The surface this nanobody covers is a few beta strands with a loop on one side and a short terminal helix on the other, mixing hydrophobic and charged side chains. It belongs to a bacterial toxin of the RelE/ParE family, from a type II toxin-antitoxin system. Everything said here about structure and binding comes from computational prediction, not measurement.

Target: MAYAISYAASAATTLRKLGQRTARRLREAIGKLARAPRPPGFIQLKGGAGEMRIWVGDHRVIYEILDGEPVIMVPRIGHRREVYR

Starting nanobody: QVQLQESGGGLVQAGESLRLSCAASGGTSRLDEMGWFRQAPGKEREFVASIDVYTGKTYAMDFVKGRFTISRDNSKNTLYLQMNSLKPEDTAVYYCAALDIYGEYVKDTDMSYWGQGTQVTVSS

This is the structural model for those sequences.
């Protein structure tokens, strides 16, 4: 079964602000959730809705699996804090 | 909602140690990351160290590696910073911070909740 992918407005805005290469990498990795919503390295977060977290490079993707739709909702895409290295 | 309370600050001499604690309460189930920041007078607040709540992986700035150790007691929702070999340059207000899974990922701090801070003063 394949899920549809849906982005909340804030996540879509984050993707538009990223460079094209980074945004493409994120869209590709998120698109794979449609057929494999629990990829290696996923973590189920606590906090009411059962959100999941994956990393794509230095970006975290927060998502929710809505089995009844079926939809993967992506409410947040964030960047790991840049630290002095 | 989430409340962070630091403790353990104080006045010490160079070379001594302090351990900071941060008790988290409220709706802590949505926390993704916890960490320590510091702000010296007249300077911007700067990142010191953090820990991933789910994996326990830690991140620390090079200027504190080998001297400061961040840890977390998962059962008590308490974050620690063990500070050894303190230097006058470490003098600052130290803030506990936590990131909500839905927190703003804007470029400034990327943290959702902040404690009130605890003063650390290292005299030479």
């Amino acid at each position: 079964m394949a899920y549809a992918i849906s982005y909340a407005a804030s996540a879509a805005t984050t993707l538009r602000k990223l460079g094209q290469r980074t945004a493409r990498r994120l869209r590709e990795a998120i698109g794979k959730l449609a057929r494999a919503p629990r990829p290696p390295g996923f973590i189920q977060l606590k906090g009411g809705a059962g959100e999941m977290r994956i990393w794509v490079g230095d970006h975290r993707v927060i998502y929710e699996i809505l089995d009844g739709e079926p939809v993967i909702m992506v409410p947040r895409i964030g960047h790991r804090r840049e630290v002095y290295r | 909602q989430v409340q962070l309370q630091e403790s353990g600050g104080g006045l010490v001499q160079a070379g001594e140690s302090l351990r900071l604690s941060c008790a988290a309460s409220g709706g802590t189930s949505r926390l993704d990351e916890m960490g320590w920041f510091r702000q010296a007078p007249g300077k911007e607040r700067e990142f010191v160290a953090s820990i991933d709540v789910y994996t326990g992986k830690t991140y620390a700035m090079d200027f504190v590696k080998g001297r400061f150790t961040i840890s977390r007691d998962n059962s008590k929702n308490t974050l620690y910073l063990q500070m050894n070999s303190l230097k006058p340059e470490d003098t600052a207000v130290y803030y506990c911070a936590a990131l909500d899974i839905y927190g703003e990922y804007v470029k400034d701090t990327d943290m959702s909740y902040w404690g009130q801070g605890t003063q650390v003063t290292v005299s030479s």

Numbering runs sequentially along each chain, without an antibody scheme. Each design is compared with the baseline, the best sequence so far. That begins as the starting nanobody, which cannot be placed reliably on the target.

## Design 1: positions 30 and 33

Consider Arg30 to Ser with Glu33 to Asp, both in the binder's CDR1 and without known partners. The pair is predicted to worsen binding. The placement stays uncertain, so contacts offer no explanation, and we keep the start.

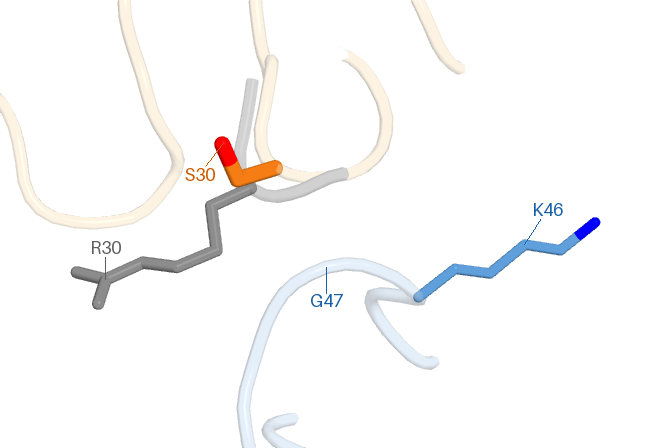
Arg30 to Ser near target Lys46 and Gly47, with the old side chain gray, the new one orange and target residues blue. Throughout, dashed lines are the polar contacts of just the one model drawn; only those that persist from model to model count as bonds in the text.

## Design 2: position 30

Here the binder's Arg30 goes to Glu, reversing its charge. The sequence containing it is predicted to bind more loosely and is dropped. Without a trustworthy pose, we cannot say whether charge is the reason.

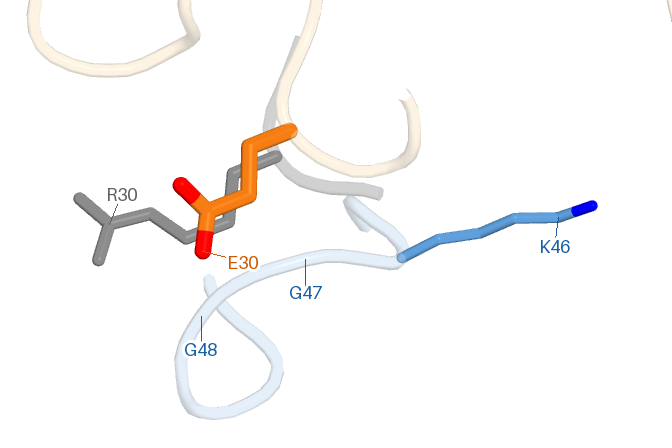
Arg30 to Glu near target Lys46, Gly47 and Gly48.

## Design 3: positions 52 and 54

In CDR2, where no contacts are established either, Asp52 goes to Tyr and Tyr54 to Ile. Once these edits are made, the modelled interaction is undermined. The complex remains ill-defined, and neither edit can be singled out.

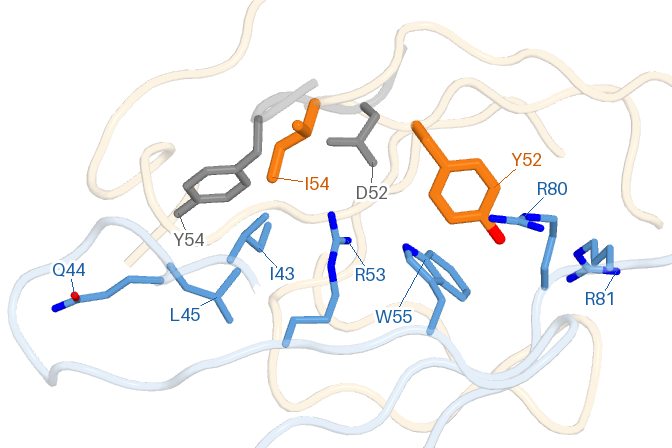
Asp52 to Tyr and Tyr54 to Ile near target Ile43, Leu45, Arg53 and Trp55.

## Design 4: position 54

The binder's Tyr54 to Met trades an aromatic ring for a flexible chain. In this variant, predicted recognition of the target is poorer than in the baseline. No reliable pose tells us why.

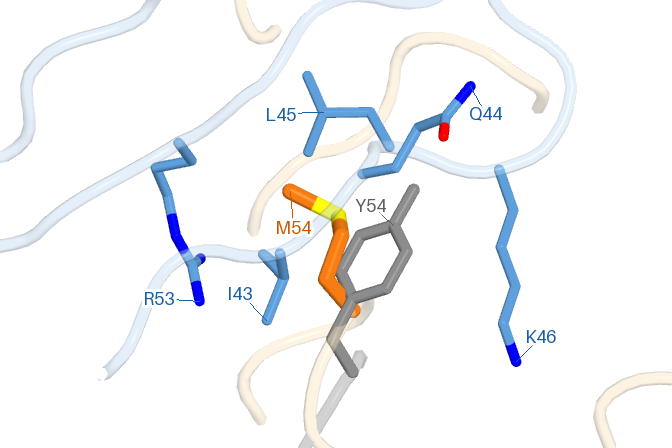
Tyr54 to Met near target Ile43, Leu45 and Lys46.

## Design 5: positions 32 and 54

Asp32 to Ser removes a negative charge from CDR1, and Tyr54 to Glu adds one to CDR2. The prediction classes the pair as affinity-reducing. There is still no dependable interface to interpret, and the start remains the baseline.

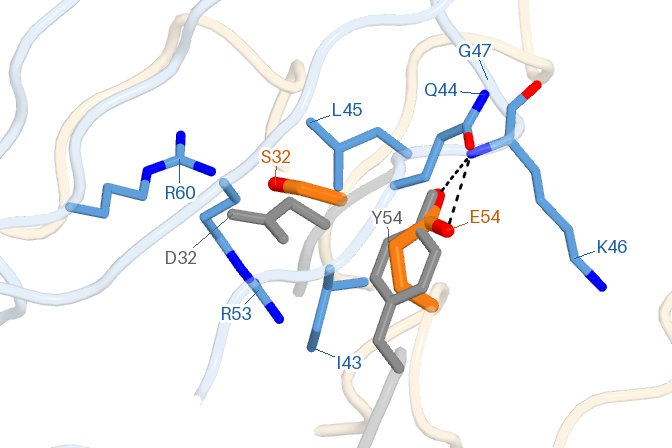
Asp32 to Ser and Tyr54 to Glu near target Leu45, Lys46, Arg53 and Arg60.

## Design 6: position 101

Consider Ile101 to Trp in CDR3, where the isoleucine has no assignable contacts. It is predicted to improve binding greatly, and this design becomes the baseline.

A well-defined pose appears. Trp101 lies against target Leu45, Gly48, Glu51 and Ile62 and hydrogen-bonds to the Lys46 backbone, while its own backbone bonds to Arg76. The indole probably suits this spot because it offers both a broad nonpolar face and an NH donor.

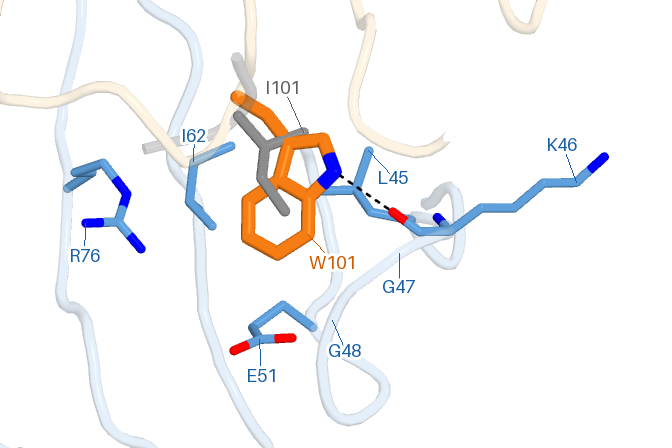
Ile101 to Trp among target Leu45, Lys46, Gly48, Glu51, Ile62 and Arg76.

## Design 7: position 101

Trp101 to Val replaces the ring that spans the target's Leu45 to Glu51 loop. The sequence containing valine is expected to bind far more loosely, so tryptophan stays.

Valine keeps target Leu45, Ile62 and the backbone bond to Arg76, but loses Gly48, Glu51 and the Lys46 bond. The binder's Tyr102 picks up Gly48 and Glu51 without making up the difference. A small hydrophobic group is apparently not enough.

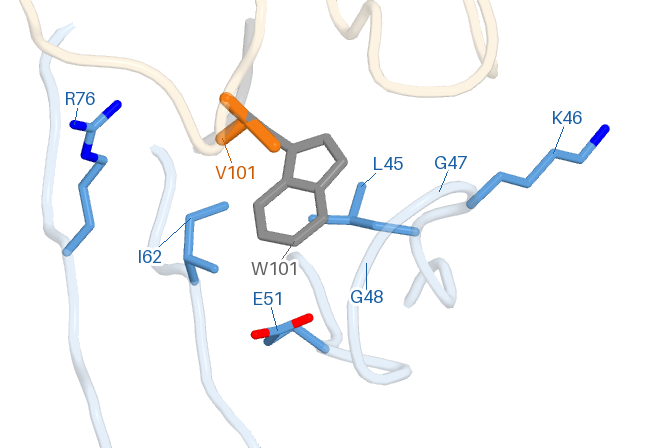
Trp101 to Val among target Leu45, Lys46, Gly48, Glu51 and Ile62.

## Design 8: positions 30 and 102

Arg30, which rests on target Gly47, goes to Gln, and Tyr102, which grazes target Glu51 and Arg76, goes to Glu. Once both are made, the computed interaction is badly undermined, and they are discarded.

Gln30 still meets Gly47, Glu102 makes a backbone bond to Arg76, and framework Phe37 reaches target Arg81. These contacts don't explain the loss. A new carboxylate near Glu51 may be unfavorable, but neither edit is isolated.

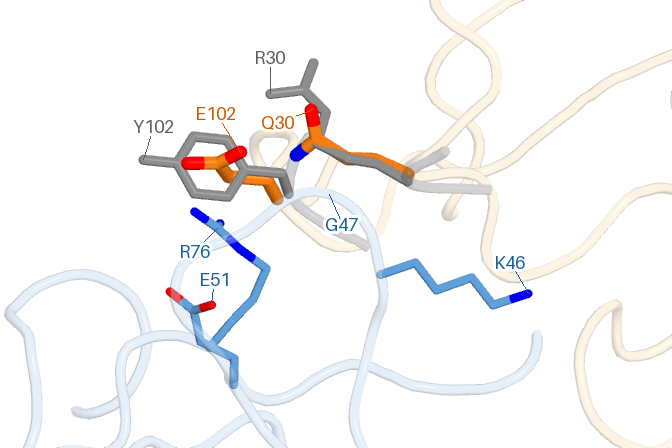
Arg30 to Gln and Tyr102 to Glu near target Gly47, Glu51 and Arg76.

## Design 9: position 105

Tyr105 to Thr shrinks a CDR3 residue that has no consistent target contact. Predicted recognition in this variant about equals that of the baseline, which stands. Threonine only brushes target Arg76, so the position seems to contribute little in this pose.

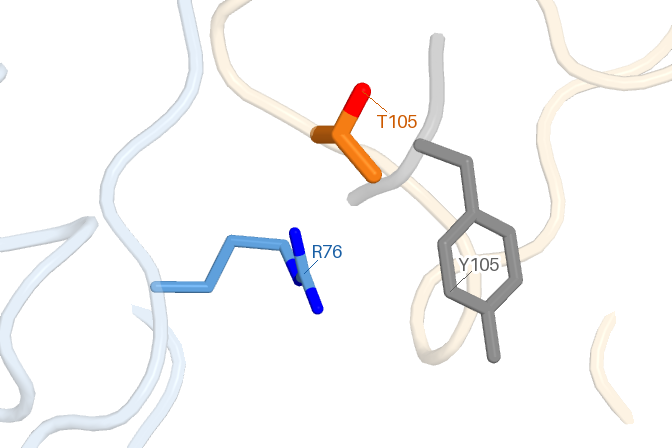
Tyr105 to Thr near target Arg76.

## Design 10: positions 52 and 55

Asp52, salt-bridged to target Arg53, goes to Glu, and Thr55, at the fringe of target Ile43 and Arg53, goes to Tyr. The pair is predicted to be strongly affinity-reducing and is not kept.

The pose becomes unreliable. A longer acid could misalign the salt bridge, or the tyrosine could crowd this edge; we cannot separate the two.

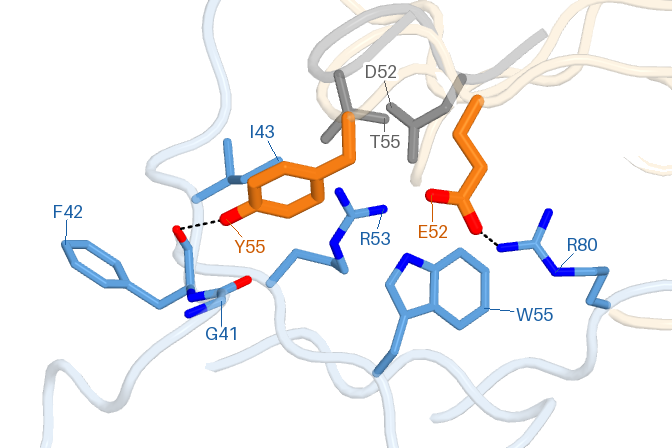
Asp52 to Glu and Thr55 to Tyr near target Ile43, Arg53 and Trp55.

## Design 11: positions 104 and 106

Consider two CDR3 edits, Glu104 to Tyr and Val106 to His. The glutamate only skims target Ser10 and Arg76, and the valine has no stable partner. Together the edits improve predicted binding and give a new baseline.

The pose shifts. Tyr104 settles against target Ile62, Arg76 and Val83, bonding through its backbone to Arg76 and also to the Gly78 backbone. His106 merely brushes Glu51. Elsewhere, the binder's Asp52, Tyr54 and Ala97 gain contacts with Trp55, Lys46 and Tyr84, respectively. The tyrosine's fit is a plausible cause, though it is never tested alone.

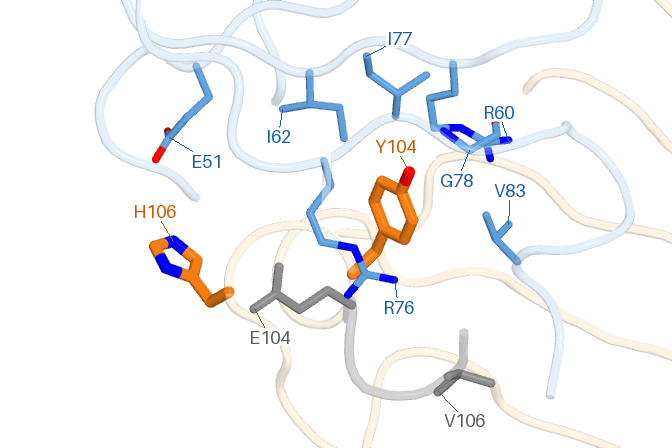
Glu104 to Tyr and Val106 to His near target Glu51, Ile62, Arg76, Gly78 and Val83.

## Design 12: position 33

Glu33 to Asp shortens a binder residue that salt-bridges target Arg60 and Arg80 and makes a backbone bond to Tyr84. This sequence is predicted to bind about as tightly as the baseline, so glutamate stays.

Aspartate keeps Arg60, gives up Arg80 and engages Tyr84 more closely. The binder's Met34 gains a backbone bond to Tyr84, while its Trp114 loses a bond to Arg85. The exchanges seem to cancel.

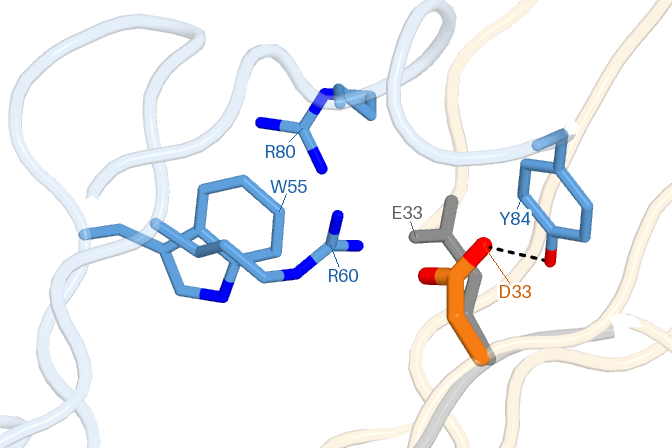
Glu33 to Asp near target Arg60, Arg80 and Tyr84.

## Design 13: position 54

The binder's Tyr54 lies across target Ile43, Leu45 and Lys46 and hydrogen-bonds to the Lys46 backbone. Once Tyr54 to Phe removes its hydroxyl, the modelled interaction is weakened, and tyrosine is retained.

Phenylalanine covers the same residues but lacks the bond, which is therefore the likely loss. This would also fit the poor showing of methionine, although that design had no usable pose.

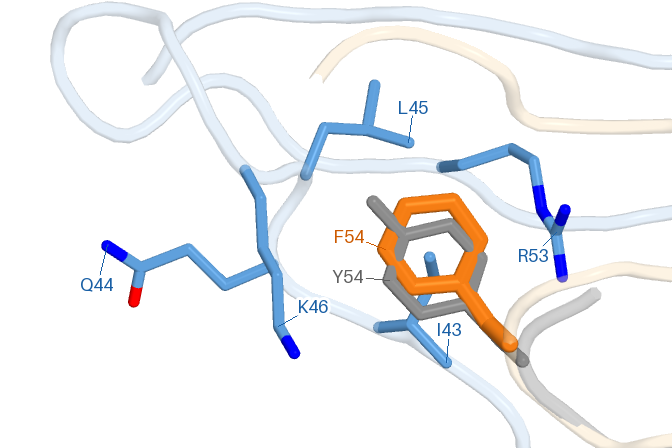
Tyr54 to Phe against target Ile43, Leu45 and Lys46.

## Design 14: position 34

Met34 to Ser changes a CDR1 residue in glancing contact with target Tyr84. In this variant, computed recognition is about the same, and the baseline holds. Serine is equally peripheral, and the binder's Trp114 again loses its bond to target Arg85, apparently at little cost.

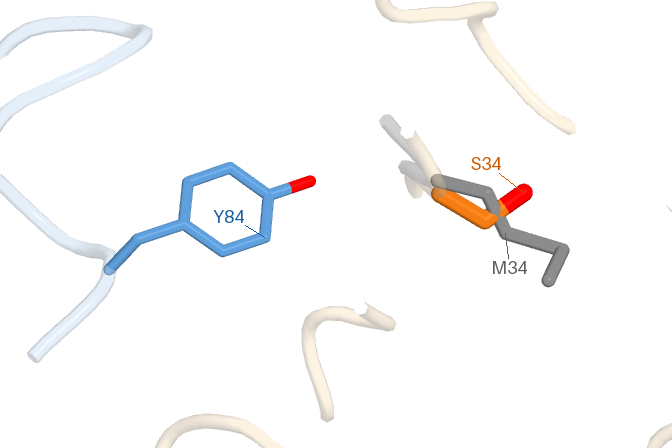
Met34 to Ser near target Tyr84.

## Design 15: positions 50 and 105

Ser50, just within reach of target Arg80, goes to Thr. Tyr105 also goes to Thr; in the current pose it contacts target Glu51, Ile62, Glu64 and Pro75, hydrogen-bonding to Glu64. The prediction classes the pair as affinity-enhancing, and both edits carry forward.

Thr50 stays marginal to Arg80, and Thr105 keeps only Ile62 and Pro75. The binder also loses Tyr59's bond to Arg80 and Trp114's contact with Arg85, so contacts don't account for the gain. Thr105 alone was neutral, but in the earlier pose, so we cannot credit Thr50 by subtraction.

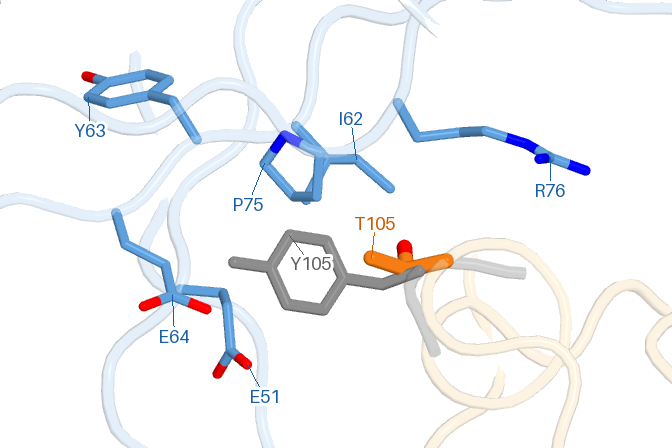
Tyr105 to Thr near target Glu51, Ile62, Glu64 and Pro75.

## Design 16: position 108

Consider Asp108 to Ser, at a CDR3 position with no persistent target contact. It is predicted to improve binding and joins the baseline.

Serine has no steady partner either, but the binder's Thr105 gains a backbone bond to target Arg76. The effect may be indirect, with CDR3 settling better against that strand.

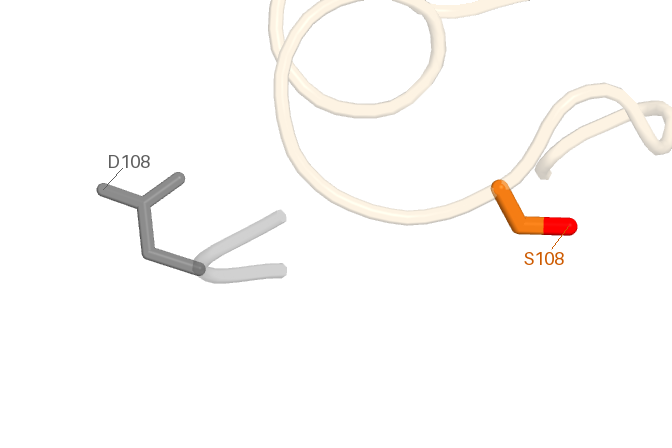
Asp108 to Ser, with the old binder laid onto the new pose and no target residue close enough to draw.

## Design 17: positions 52 and 101

Asp52, paired with target Arg53, goes to Tyr. Trp101, which covers target Leu45, Gly48 and Glu51 and bonds to the Lys46 backbone, goes to Leu. The sequence containing both is expected to bind far more loosely and is set aside.

No convincing pose survives. Tyrosine cannot make the salt bridge and leucine has no side-chain donor, so either could be responsible.

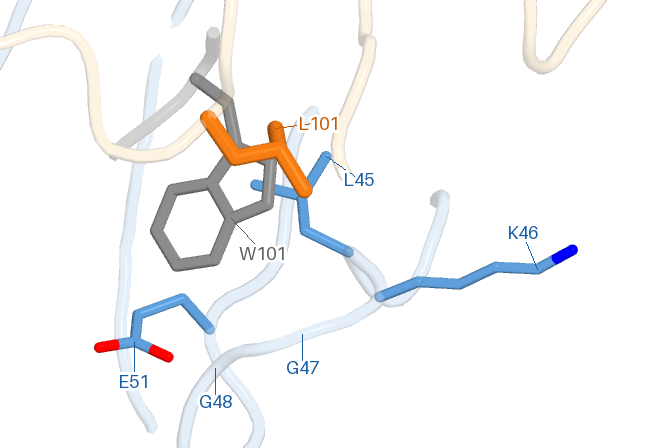
Trp101 to Leu, with the variant laid onto the earlier pose, near target Leu45, Lys46, Gly48 and Glu51.

## Design 18: positions 29 and 54

Ser29, which grazes target Lys46 and Gly47, goes to Tyr, while Tyr54 goes to Gln at its site on target Ile43, Leu45 and Lys46. Once these edits are made, the predicted interaction is severely undermined, and the baseline stands.

The binder can no longer be placed with confidence. Glutamine can donate a hydrogen bond but probably covers the hydrophobic patch poorly; added bulk at 29 may also contribute.

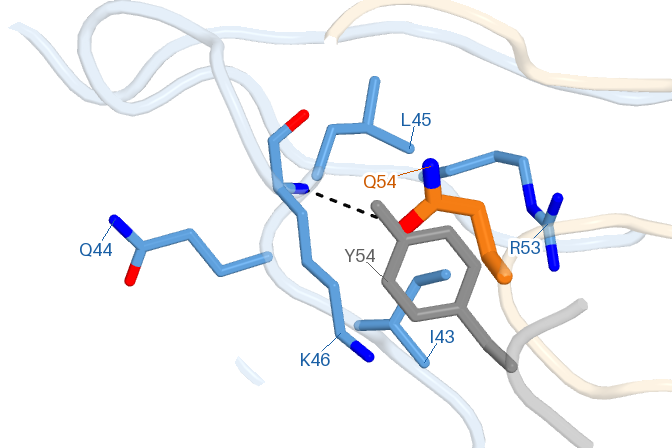
Tyr54 to Gln near target Ile43, Leu45 and Lys46.

## Design 19: positions 33 and 50

Glu33 goes to Tyr and Thr50 back to Ser. Both now lean on target Tyr84; Glu33 also hydrogen-bonds to it and salt-bridges Arg60. Predicted recognition in this variant is far poorer than in the baseline.

The pose is again uncertain. Losing the acid is the likelier cause, since earlier designs hold a pose with Ser50, but the edits are not separated here.

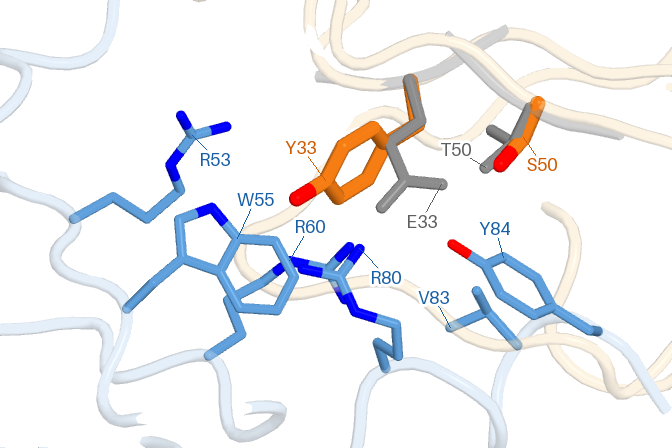
Glu33 to Tyr and Thr50 to Ser, with the variant laid onto the earlier pose, near target Arg60, Arg80 and Tyr84.

## What the target wants

The best overall is design 16, which has a confidently modelled interface and is predicted to bind far better than the start. It carries Ser50 to Thr, Ile101 to Trp, Glu104 to Tyr, Tyr105 to Thr, Val106 to His and Asp108 to Ser.

Final nanobody: QVQLQESGGGLVQAGESLRLSCAASGGTSRLDEMGWFRQAPGKEREFVATIDVYTGKTYAMDFVKGRFTISRDNSKNTLYLQMNSLKPEDTAVYYCAALDWYGYTHKSTDMSYWGQGTQVTVSS

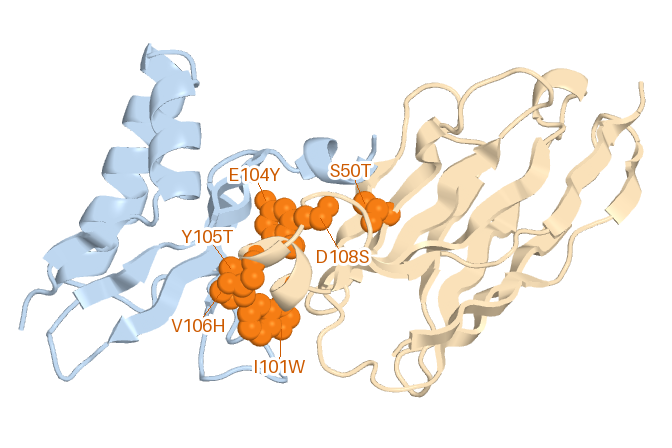
The final complex, with the target pale blue, the binder pale orange and side chains that differ from the start as orange spheres.

The predictions favor aromatic side chains that also donate hydrogen bonds. The binder's Trp101 and Tyr54 both cover target Leu45 and bond to the Lys46 backbone, and single edits support each. Tyr104 fills the space among target Arg60, Ile62, Arg76, Glu82 and Val83, bonding to Gly78 and Glu82. Its backbone and that of Thr105 bond to Arg76.

They also favor acids facing the target's arginines: Asp32 and Asp52 against Arg53, and Asp32 and Glu33 against Arg60, with aspartate serving about equally at 33. Target Tyr84 is enclosed by the binder's Phe37, Phe47, Thr50, Tyr59 and Met111, a largely nonpolar cradle that is mostly untested. At 108, away from the interface, serine is preferred to aspartate.

The models argue against shrinking Trp101 or removing the ring or hydroxyl of Tyr54. Replacing the acids at 33 or 52 with tyrosine also looks risky, though that evidence comes only from paired edits.